User: The target is the LPS export ABC transporter periplasmic protein LptC, from the Bacteroidota/Chlorobiota group.

Target sequence: MECRTIGYALSIAATMVLLTSSSQHQQYKRSDNDPYLMAPLHVSYNIQVRFQDSSFTKAVLQAGKAQVYETRMETLLGQGIRIVFYEKNSVKEVATLVADSAVIDDRTKNMTAIGNVVVHSDSSNTTLKTATLNWDQGDEKIKTSDAVRITTPTEEIDGIGFVSDHMLINYTIFRVRGVHRR

Starting nanobody, numbered sequentially: QVQLVESGGGSVQAGGSLRLSCAASGQTSGIRALGWFRQAPGKEREGVAALLIGGDSPYYADSVKGRFTVSLDNAKNTVYLQMNSLKPEDTALYYCAAGAKPISALLKPSSYDYWGQGTQVTVSA

All structures and outcomes here are computed predictions, not laboratory measurements.

How does the binder mutant I53R/G55R fare?

Model: It ranks far lower than the starting sequence. In CDR2, I53 rests against the target's Y36 and L37, while G55 only grazes target L76. With both arginines, no reliable pose emerges. Long, charged side chains may suit these hydrophobic neighbors poorly, though neither mutation can be singled out.

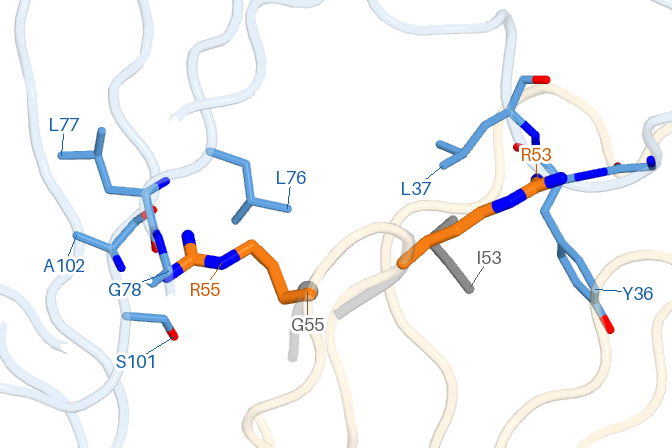
I53R/G55R is laid onto the earlier pose near target Y36, L37 and L76, with old side chains gray, new ones orange and target residues blue. Each close-up shows one of several predicted models, with close polar atoms joined by dashes; the description keeps to bonds found in a majority of the models.

User: What about S29F/L52F?

Model: This pair is far inferior by the score. S29 in CDR1 brushes target P35, Y36 and L37, and L52 in CDR2 nestles against target V103 and I114. The mutant has no dependable placement, perhaps because one or both rings are too bulky.

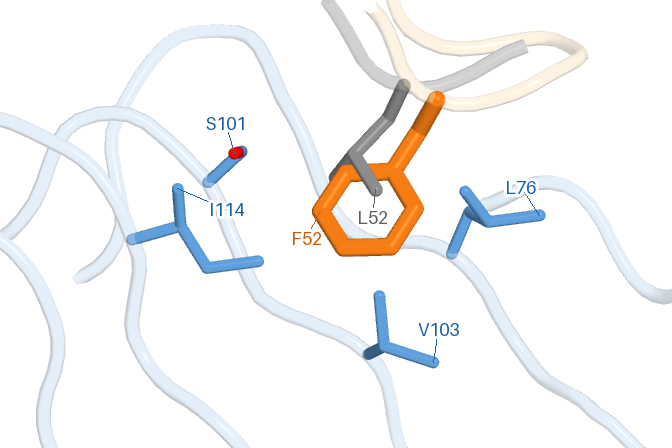
L52F is shown with target L76, V103 and I114.

User: And R32S, in CDR1?

Model: It ranks higher and becomes the parent sequence. R32 forms a salt bridge with target E74, but also lies near the positive charge of target R72. Serine hydrogen-bonds to E74 instead, plausibly keeping a polar link while relieving the repulsion.

The pose also shifts. Binder G26 gains a backbone hydrogen bond to target D34, and binder T28 and S29 settle against target L37 and P35, respectively. Meanwhile, binder T28, I31 and L34 lose their packing with target Y36.

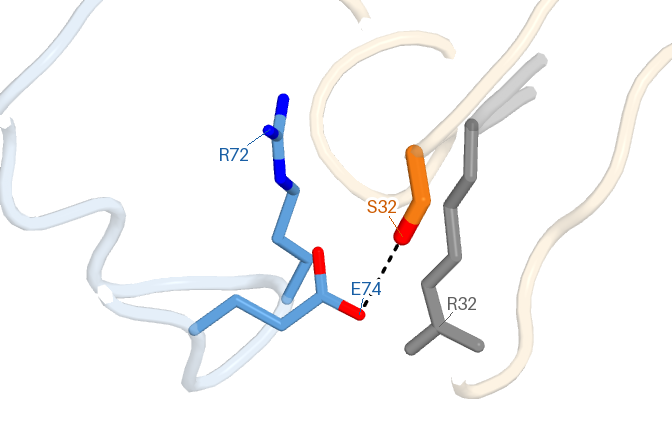
R32S is shown with target R72 and E74.

User: What does S29Y/S32W do to that parent sequence?

Model: It drops the design far down the ranking. S29 touches target P35 and T71, and S32 supplies the hydrogen bond to target E74. Aromatic rings may crowd these CDR1 sites, and the predicted pose becomes unreliable.

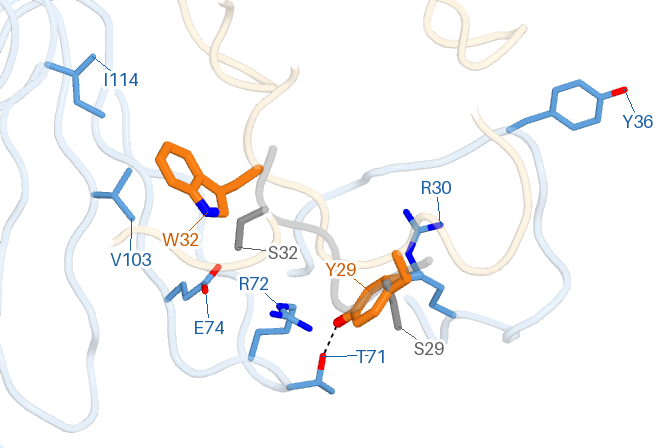
S29Y/S32W is shown with target Y36, T71, R72 and E74.

User: How about I53D/D56V in CDR2?

Model: By the score, it is much inferior. In the parent sequence, I53 lies against target L37 and M38, and its backbone hydrogen-bonds to target R72. D56 hydrogen-bonds to the backbone of target Q79. The mutations put a charge at a hydrophobic contact and remove a hydrogen-bonding side chain, and either could explain why no convincing pose remains.

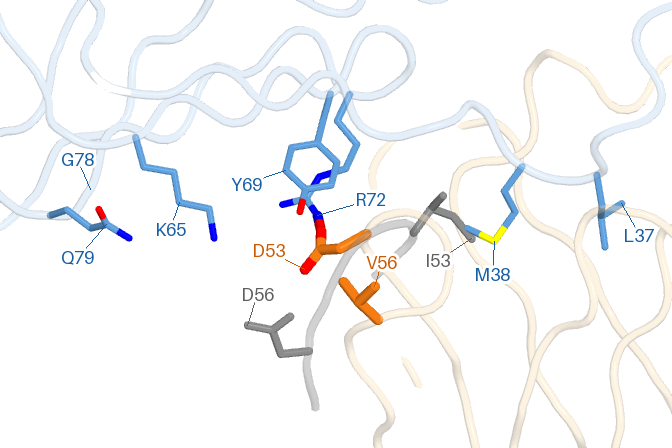
I53D/D56V is shown with target L37, M38, R72 and Q79.

User: What happens with L34N?

Model: The mutant ranks far lower. L34 in CDR1 makes a hydrophobic contact with target L37, and with polar asparagine there the binder cannot be placed confidently. Losing that contact may matter in this sequence context.

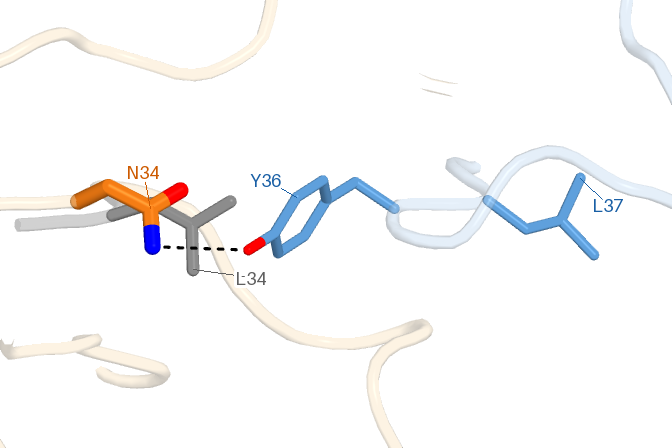
L34N is shown with target Y36 and L37.

User: And L34T/I103A?

Model: It also falls far below the parent sequence, with an uncertain pose. Threonine offers less hydrophobic surface than L34 presents to target L37, while alanine shortens a CDR3 residue that only skims target T112. Their effects cannot be separated.

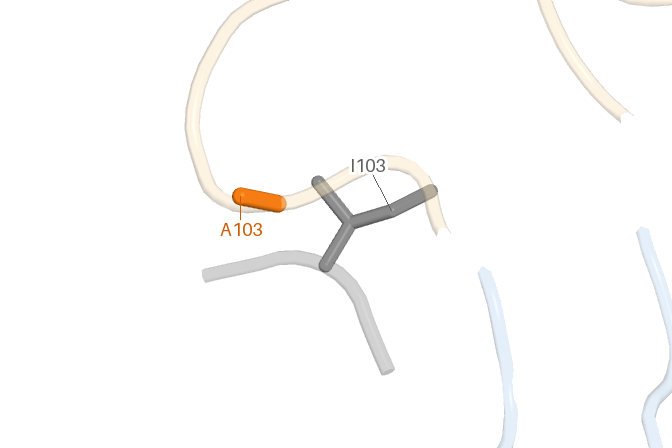
I103A is shown, with no target residue close enough to be drawn.

User: How does S32Y compare?

Model: It is far inferior by the score. S32 hydrogen-bonds to target E74, whereas the tyrosine mutant finds no trustworthy pose. Tyrosine retains a hydroxyl but holds it at the end of a rigid ring, which suggests that size and reach matter here.

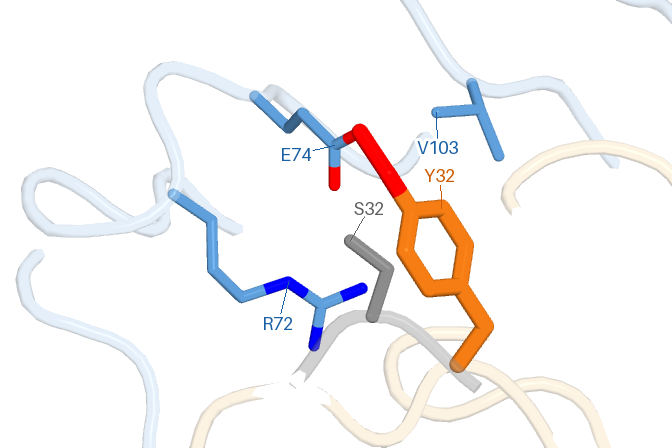
S32Y is shown with target R72, E74 and V103.

User: What about G26Y/I53S?

Model: That mutant ranks much lower, and its placement is unresolved. G26 in CDR1 makes a backbone hydrogen bond to target D34, which a less flexible residue might disturb. Serine at 53 also gives up the hydrophobic bulk that meets target L37 and M38. Either change could be responsible.

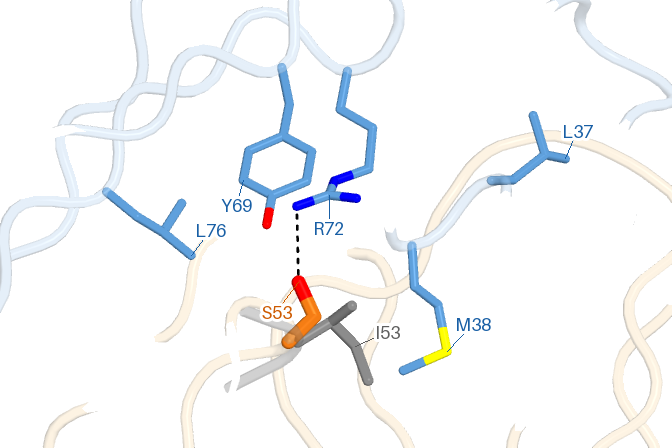
I53S is shown with target L37, M38 and R72.

User: And I31Y/I53W?

Model: The score puts it far below the parent sequence. Both isoleucines contact target L37 and hydrogen-bond through their backbones to target R72, and I53 also meets target M38. No credible pose survives the aromatic replacements, hinting that shape matters as well as hydrophobicity.

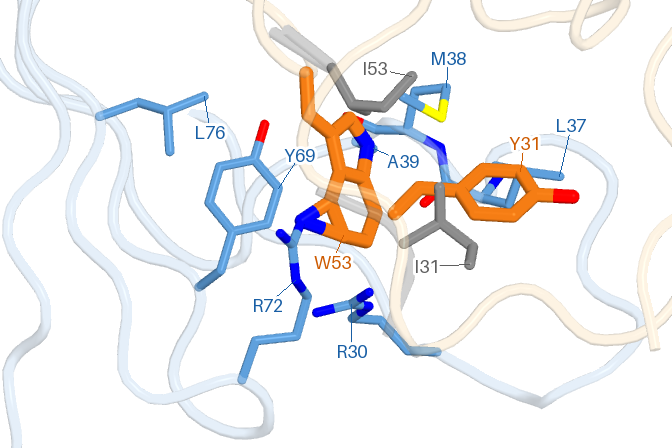
I31Y/I53W is shown with target L37, M38 and R72.

User: How does G55R/Y59K do?

Model: It ranks far lower, again without a reliable pose. In CDR2, G55 scarcely reaches target L76, and Y59 has no consistent target contact, so lost contacts explain little. Both mutants containing G55R fare badly, but each carries another mutation.

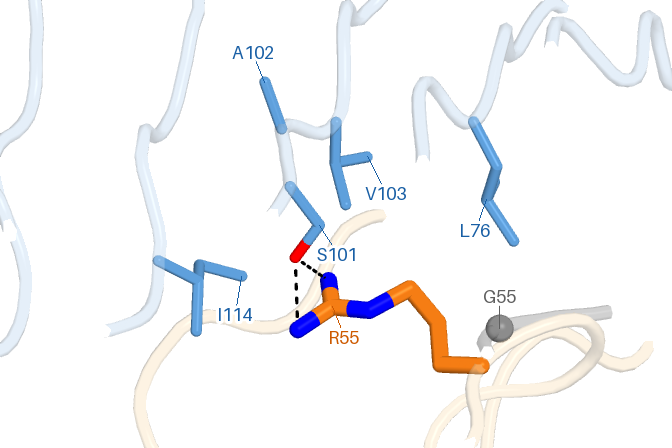
G55R is shown with target L76, V103 and I114.

User: What is the result for G54T/L106F?

Model: It is inferior by a wide margin, and the pose is uncertain. G54 in CDR2 makes a backbone hydrogen bond to target Q67, while L106 in CDR3 has no persistent contact in this parent sequence. Branched threonine might distort the CDR2 backbone, although the phenylalanine could also contribute.

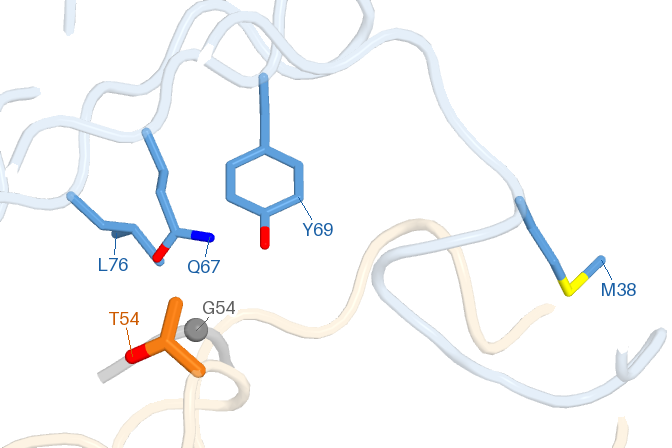
G54T is shown with target Q67, Y69 and L76.

User: What about G30S/L34N in CDR1?

Model: This mutant ranks higher and becomes the new parent sequence, keeping R32S. G30 grazes target T71 and R72, and S30 grazes only R72. L34's packing with target L37 gives way to a faint contact between N34 and target Y36.

As the pose shifts, binder T28 and I31 regain their packing with target Y36, and binder S29 forms a backbone-to-backbone hydrogen bond with target P35 in place of its packing there. The G26 bond to target D34 and the T28 contact with target L37 disappear.

Since L34N alone ranks far lower, G30S makes the difference in that background, though it is never tried by itself. The mutated residues' own contacts don't explain the gain, which may come from a rearranged loop.

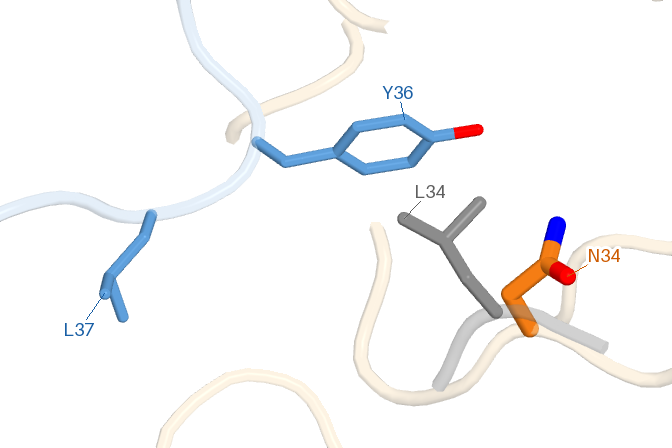
L34N is shown with target Y36 and L37.

User: How does S32T fare on that parent sequence?

Model: It ranks lower. Threonine still touches target E74 but lacks serine's hydrogen bond to it, and binder T28 loses its hydrogen bond to the backbone of target P35. The extra methyl group may misalign the hydroxyl and nudge the loop.

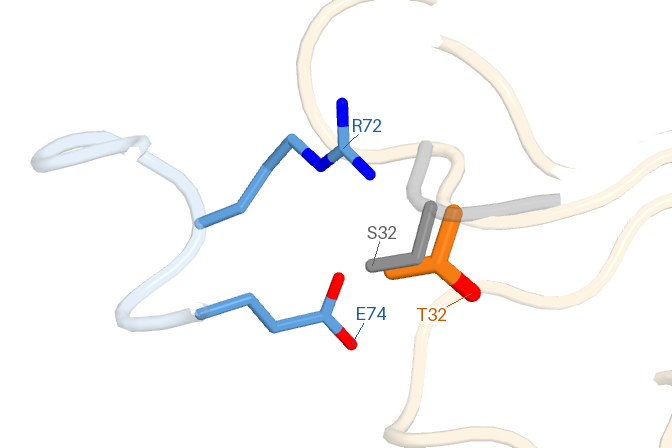
S32T is shown with target R72 and E74.

User: And I31M?

Model: It is far inferior by the score. Like I31, M31 sits against target Y36, and it even adds a backbone hydrogen bond to target R72. These contacts don't account for the drop, although branched isoleucine may hold CDR1 in shape better than flexible methionine.

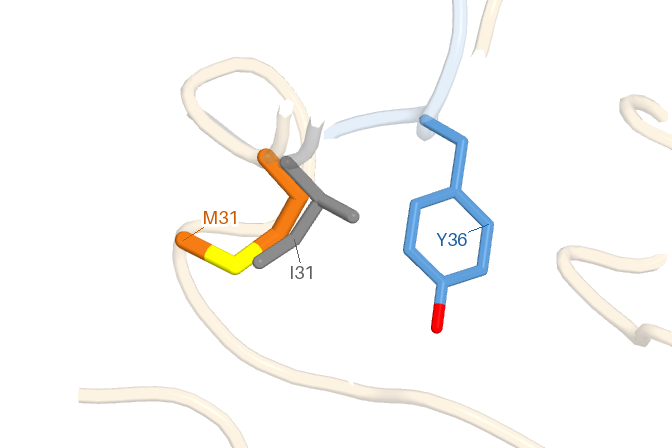
I31M is shown with target Y36.

User: Which design is best overall?

Model: G30S/R32S/L34N, which ranks far higher than the start and has a moderately confident predicted interface.

Its sequence is: QVQLVESGGGSVQAGGSLRLSCAASGQTSSISANGWFRQAPGKEREGVAALLIGGDSPYYADSVKGRFTVSLDNAKNTVYLQMNSLKPEDTALYYCAAGAKPISALLKPSSYDYWGQGTQVTVSA

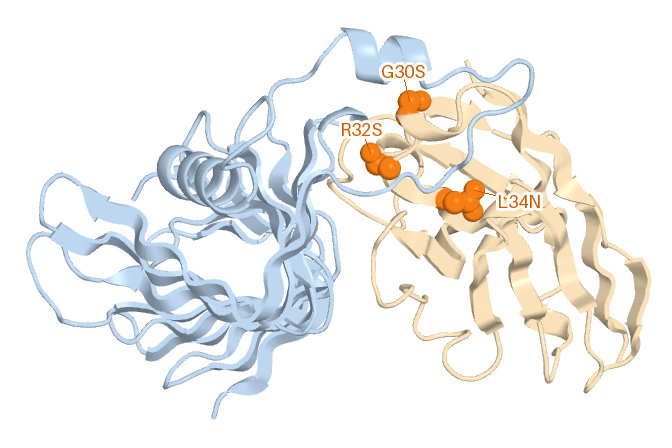
The final complex is shown with the target pale blue, the binder pale orange and the G30S/R32S/L34N side chains as orange spheres.

User: What does this target want from a binder?

Model: The predictions favor a close fit around the target's D34 to M38 loop. Target Y36 is the hub, contacted by binder T28, I31 and I53 and framework residues A24, L72 and V79. Polar binder residues T28, S29, N74 and N77 hydrogen-bond to this loop, mostly through its backbone.

At binder position 32, facing target E74 and beside target R72, the preference is for a small, uncharged hydrogen-bond donor, and serine is the best tried. Isoleucine is favored over methionine at 31, and S30 and N34 are supported as a pair. I53 seems worth keeping against target Y36 and L37, although its replacements all come with other mutations.

Elsewhere, binder L52 and L106 offer hydrophobic side chains to target V103 and I114, and binder D56 forms a salt bridge with target K65. Binder G54, I103 and S104 make backbone hydrogen bonds to target Q67, T112 and N134, respectively. These roles rest mainly on the modelled contacts.

The predictions argue against a positive charge or a bulky ring at 32, and against L34N without G30S. More tentatively, they disfavor new aromatics elsewhere in CDR1 and CDR2, and charged or bulky replacements at binder positions 53 to 55.